Redesigning an antibody Fv against a DUF2922 protein from Mahella

The target, a DUF2922 domain-containing protein from Mahella, possibly one domain of it: MENVLELLFENAAGRAFRITLNDPKPDLTPAQIQSAMALVLSNDIFDLEAGPYTISGANIITTDTTPIELA

The starting Fv: VH: EVQLLESGPGLVKPSQTLSLTCTVSGGSISSGRYVWSWIRQHPGKGLEWIGYIYYDGTTNYNPSLKSRVAMSVDTSKNQFSLTLSSVTAADTAVYYCARGRLFTLYFDIWGQGTLVTVSS VL: DIQMTQSPSSLSASVGDRVTIACRASQSIVNLLNWYQQKPGKAPKLLIYAASFLQSGVPSRFSGSGSGTDFTLTISSVRPEDFATYFCQQALLDGITFGQGTKVDIK

Modelled complex:
Amino acid sequence: MENVLELLFENAAGRAFRITLNDPKPDLTPAQIQSAMALVLSNDIFDLEAGPYTISGANIITTDTTPIELA
Amino acid sequence: EVQLLESGPGLVKPSQTLSLTCTVSGGSISSGRYVWSWIRQHPGKGLEWIGYIYYDGTTNYNPSLKSRVAMSVDTSKNQFSLTLSSVTAADTAVYYCARGRLFTLYFDIWGQGTLVTVSS
Amino acid sequence: DIQMTQSPSSLSASVGDRVTIACRASQSIVNLLNWYQQKPGKAPKLLIYAASFLQSGVPSRFSGSGSGTDFTLTISSVRPEDFATYFCQQALLDGITFGQGTKVDIK
């Protein structure tokens, strides 16, 4: 079972930006997720020619792989 | 077209429990995108956030009120509710319900507000 | 608990004036700041979210700027319908707080 935290950002023009983080803590709260997104915004990594970015959402993506045994 | 409407008694006696319900129409309360909040405004003063609830029942409350606040959601009735216990005159306010966008926490839809007076 | 301080508490303006309202947070909130307009007897109305994003249906004469602790709401040319009280609100999930309000009156 693998978990990925997906952090979603967008600007006023609708241009999207996404960051994924592997193996997030299992008990993350929405407040902790917001804090992580705020930190990303503070590092000024976006293309500012399209205007400022804001938070648009976050997801926990869980992947569970079950091998199929071929008898 | 999404509308919120507060309902409940306008007069509550000191030491009793204030109970309010917000009915959501024109949209579903069962959205992963939104939180459902109570915000109050004391007479002649500013706004105080009380708490929010997510449709799965997860809550977050204002720390100054947390010991007296409970919120609930009823997705089948498209409603969410507030109880505030042990009220005093300091709890007299206009109570608003509001829809907030999760993570950015802007409140884009507000009810009309209901005045609750705490008096003997 | 993040305290939000607005200045001024009130101001008077003539129609056509440029109006500037400041909001200061007691600690950094990055750009997690929203602005609301409230007229007497009415619920607050969202104007600006995330410091600088204009809500749909809000006139372009409203704008917001700032990050960190210092934020500004500007009305470039005030109109009669803009005489109201304005609130800022920090949007951290752990404890939402509002500024005390700025009343904008007609001169």

The site comprised a helical face from target Pro30 to Ser42, strand residues Glu10, Asn11 and Thr54 to Ala58, and loop residues Ala12, Pro52 and Tyr53. Antibody residues are marked VH or VL and numbered sequentially along each chain. All structures and outcomes here were predicted, not measured. Each design was built on the baseline, the best design up to that point.

The first design was VL p.Leu32Ile + p.Phe53Met. VL Leu32, in CDR-L1, had packed against target Gln34, and VL Phe53, in CDR-L2, against target Asn11, Ala12 and Thr54. Carrying this pair, the Fv was predicted to bind less well than the baseline. It had no reliable pose, leaving it unclear whether the altered branching or the lost ring mattered.

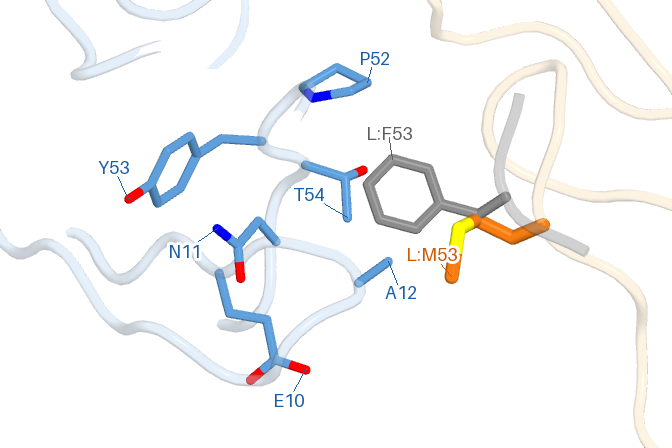
VL p.Phe53Met near target Asn11, Ala12 and Thr54, with the old side chain gray, the new one orange and target residues blue. Only one of the repeated predictions is pictured each time, with dashes for its possible hydrogen bonds; the text goes by what most predictions agree on, which may be fewer bonds.

Next came VL p.Asn31Tyr + p.Phe53Leu + p.Leu93His. Besides the ring at VL 53, this replaced VL Asn31, hydrogen-bonded to the target Tyr53 backbone, and VL Leu93, which lay against target Pro30, Ala31 and Gln34 in CDR-L3. The computed effect on binding was negative. The complex could not be placed with confidence, so no single substitution could be blamed.

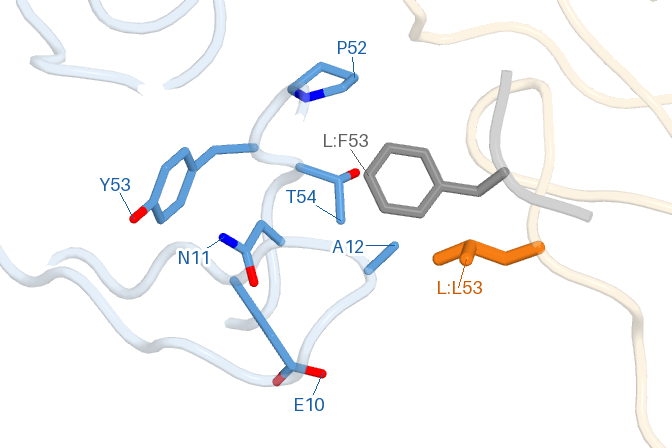
VL p.Phe53Leu near target Asn11, Ala12 and Thr54.

VH p.Leu105Ile + VL p.Asn31Asp + VL p.Phe53Asp revisited the same hydrogen bond and ring, and changed a CDR-H3 leucine that grazed target Gln34. The predicted grip was far looser, again without a dependable pose. Aspartate lacks asparagine's hydrogen-bond donor, and at VL 53 it might have been repelled by target Glu10, though neither effect was isolated.

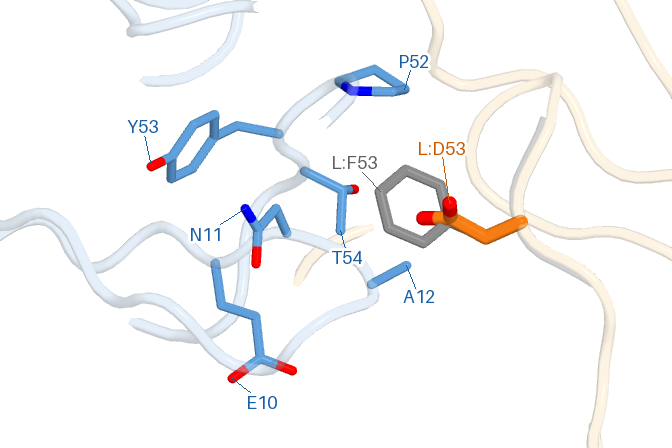
VL p.Phe53Asp overlaid on the baseline pose, near target Glu10, Asn11, Ala12 and Thr54.

In VH p.Tyr54Leu + VL p.Ala50Gln + VL p.Leu93Met, the CDR-H2 tyrosine had made no lasting contact, VL Ala50 had rested on target Thr54, and VL Leu93 on the helix. With these, predicted binding improved, and they became the baseline. VL Gln50 hydrogen-bonded to target Thr54 and the Ile55 backbone. VL Met93 kept the leucine's contacts, and VH Leu54 stayed clear. VL Asn31 lost its hydrogen bond, and VL Phe53 its contact with target Asn11. Glutamine reaching the strand's polar groups was a plausible source of the gain, but the credit belonged to the set.

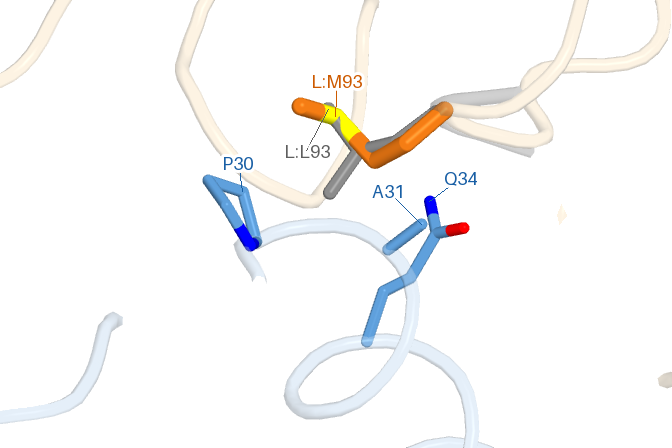
VL p.Leu93Met beside target Pro30, Ala31 and Gln34.

VH p.Thr104Leu changed a CDR-H3 residue that sat against target Ile55. Computed binding was about level, and the baseline stood. Leucine also reached target Ser56, apparently to little benefit.

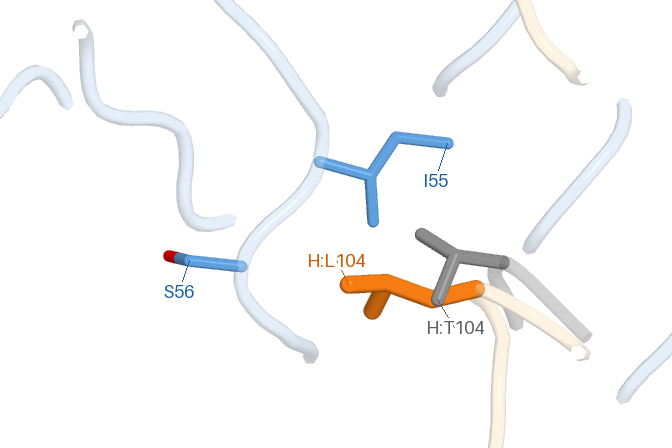
VH p.Thr104Leu beside target Ile55 and Ser56.

VL p.Val30Ile + p.Met93Leu enlarged a CDR-L1 valine that brushed target Ala38, Leu41 and Ser42, and restored leucine opposite target Pro30, Ala31 and Gln34. The modelled hold loosened. VL Ile30 packed against target Ala38 and Leu39, VL Leu32 gained Ala38, and VL Leu93 kept methionine's partners. These contacts did not explain the decline.

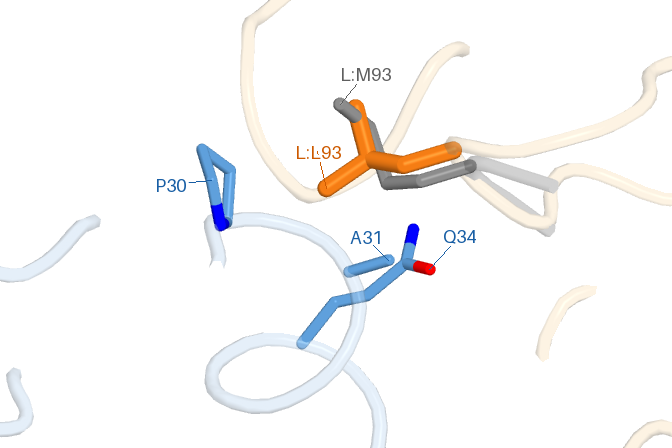
VL p.Met93Leu beside target Pro30, Ala31 and Gln34.

VL p.Leu32Gln put an amide where leucine had packed against target Gln34. The Fv was expected to bind more weakly. The glutamine hydrogen-bonded to Gln34 and touched target Ala38, but that bond probably failed to repay the cost of taking a polar group out of water and losing leucine's packing.

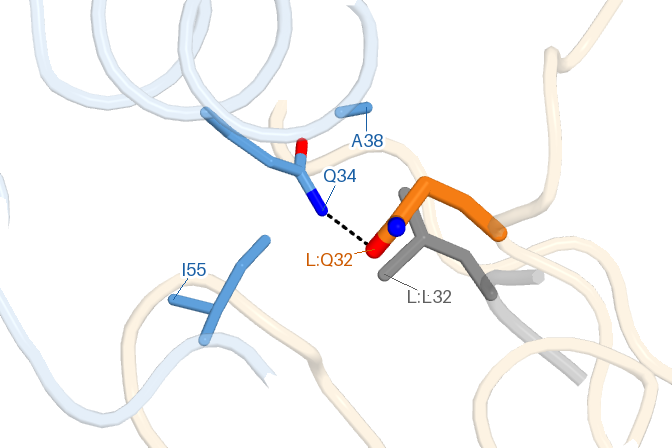
VL p.Leu32Gln near target Gln34, Ala38 and Ile55.

VL p.Tyr49Phe removed the hydroxyl from a framework residue with no persistent target contact. The computed outcome was essentially flat, and the substitution was not kept. Phenylalanine made no steady contact either.

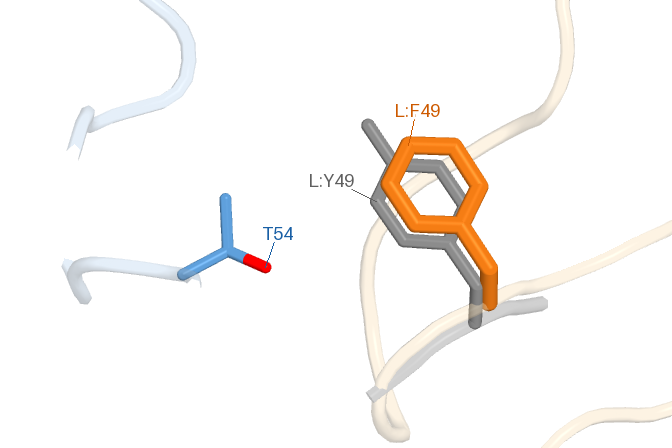
VL p.Tyr49Phe near target Thr54.

VH p.Phe103Arg + VL p.Leu92Ala + VL p.Asp94Gly altered both third loops. VH Phe103 had nestled between helix and strand, against target Pro30, Ile33, Gln34, Met37, Gly57 and Ala58. VL Leu92 and Asp94 had only skimmed target Gln34 and Ala31, respectively. The predicted grip became much weaker, and no credible pose emerged. A charge in that largely nonpolar pocket was likely costly, although the VL substitutions could also have contributed.

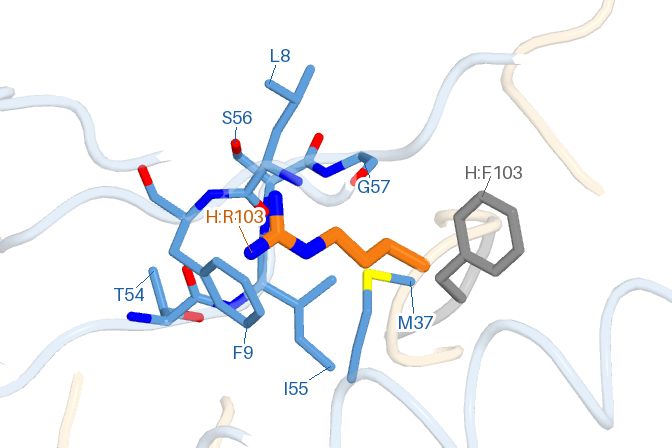
VH p.Phe103Arg overlaid on the baseline pose, near target Phe9, Met37, Ile55 and Gly57.

VH p.Phe103Val + p.Thr104Leu changed the same pocket residue and its neighbor on target Ile55. Predicted binding was severely impaired, with no trustworthy pose. Because leucine at VH 104 had been neutral alone on this baseline, valine was the likely cause: it is hydrophobic, but probably too small to fill the pocket.

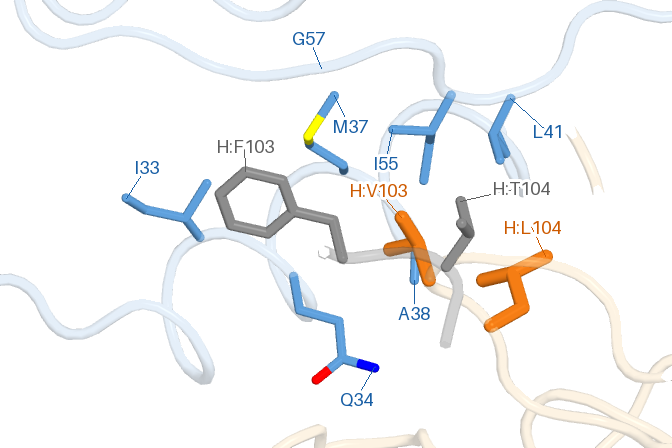
VH p.Phe103Val + p.Thr104Leu near target Ile33, Gln34, Met37, Ile55 and Gly57.

VL p.Phe53Arg replaced a ring that by then lay against target Ala12, Pro52 and Thr54. The computed effect on binding was positive, making this the baseline. Arginine formed a salt bridge with target Glu10 and both packed against and hydrogen-bonded to Thr54, while VL Gln50 gained packing on target Ile55. A long, positive hydrogen-bond donor seemed to suit this polar patch, which was consistent with the declines in designs carrying methionine, leucine or aspartate here.

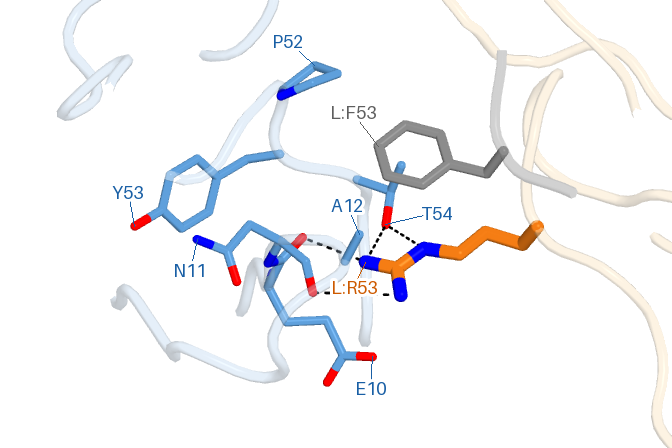
VL p.Phe53Arg near target Glu10, Asn11, Ala12 and Thr54.

VL p.Val30Trp + p.Asn31Ile replaced a valine touching target Leu41 and an asparagine that was again bonded to the target Tyr53 backbone. The modelled grip hardly changed, so the baseline stayed. Tryptophan lay against target Ser35 and Ala38, and isoleucine against Leu41 and Thr54. The new packing may have offset the lost hydrogen bond.

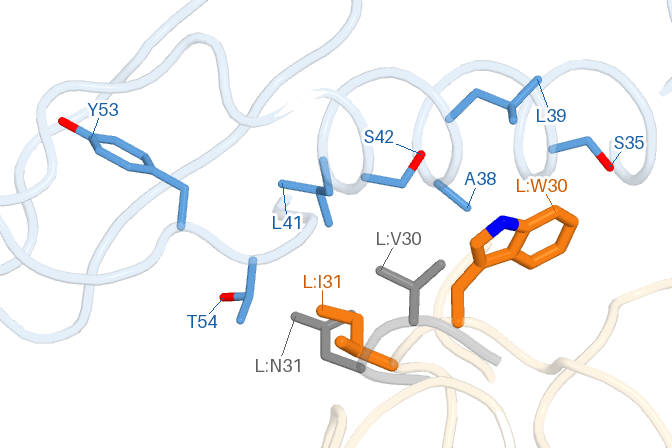
VL p.Val30Trp + p.Asn31Ile near target Ser35, Ala38, Leu41, Tyr53 and Thr54.

VH p.Thr104Gln lengthened the polar side chain next to target Ile55. Predicted binding stayed about the same, and threonine was retained. Glutamine kept the packing and added a hydrogen bond to the Ile55 backbone, perhaps merely replacing a bond to water.

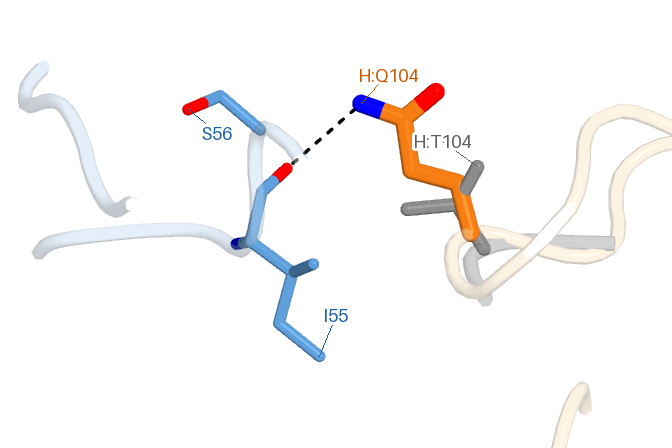
VH p.Thr104Gln beside target Ile55 and Ser56.

VL p.Leu92Gly removed a side chain from a residue in only glancing contact with target Gln34. The computed outcome for binding was strongly negative, and the pose became uncertain. So slight a contact could not explain this. Glycine may have loosened CDR-L3, where the backbones of neighboring VL Ala91 and Met93 hydrogen-bonded to target Gln34.

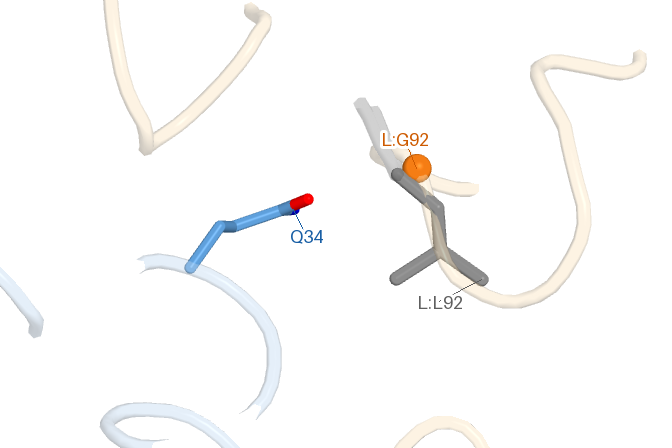
VL p.Leu92Gly near target Gln34.

VH p.Thr104Leu + p.Tyr106Asp changed the threonine on target Ile55 and a CDR-H3 tyrosine with no stable target contact. The predicted grip tightened, and the pair was kept. Leucine packed against Ile55, while aspartate stayed off the target, so the contacts left the gain unexplained. Leucine alone had been neutral on an earlier baseline, but aspartate was never tried alone.

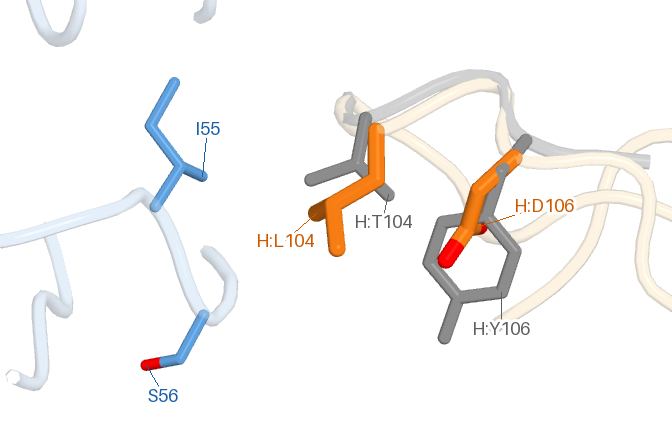
VH p.Thr104Leu + p.Tyr106Asp with target Ile55 and Ser56.

That design was the best overall, carrying VH p.Tyr54Leu + p.Thr104Leu + p.Tyr106Asp and VL p.Ala50Gln + p.Phe53Arg + p.Leu93Met. It was predicted to bind far better than the starting Fv, with moderate confidence in the interface. In this model, VL Arg53 hydrogen-bonded to the backbone of target Glu10 rather than forming the salt bridge.

The final Fv: VH: EVQLLESGPGLVKPSQTLSLTCTVSGGSISSGRYVWSWIRQHPGKGLEWIGYILYDGTTNYNPSLKSRVAMSVDTSKNQFSLTLSSVTAADTAVYYCARGRLFLLDFDIWGQGTLVTVSS VL: DIQMTQSPSSLSASVGDRVTIACRASQSIVNLLNWYQQKPGKAPKLLIYQASRLQSGVPSRFSGSGSGTDFTLTISSVRPEDFATYFCQQALMDGITFGQGTKVDIK

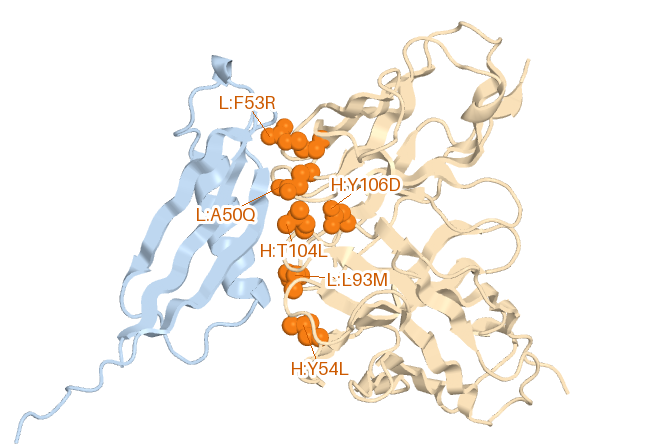
The final complex, with the target pale blue, the Fv pale orange and side chains that differ from the start as orange spheres.

For this target, the predictions favored a large aromatic at VH 103, between helix and strand, and leucine at VL 32 against target Gln34. They favored keeping VL Leu92, probably to support the CDR-L3 backbone bonds to Gln34. Along the target strands they favored long hydrogen-bond donors: arginine at VL 53 near Glu10 and Thr54 and, less certainly, glutamine at VL 50. Methionine at VL 93 was also supported only in combination. VH 104 accepted polar or nonpolar side chains, and VL 30 and 31 tolerated a joint hydrophobic swap. The predictions argued against shrinking or charging VH 103, glycine at VL 92, glutamine at VL 32 and, tentatively, an acid at VL 53.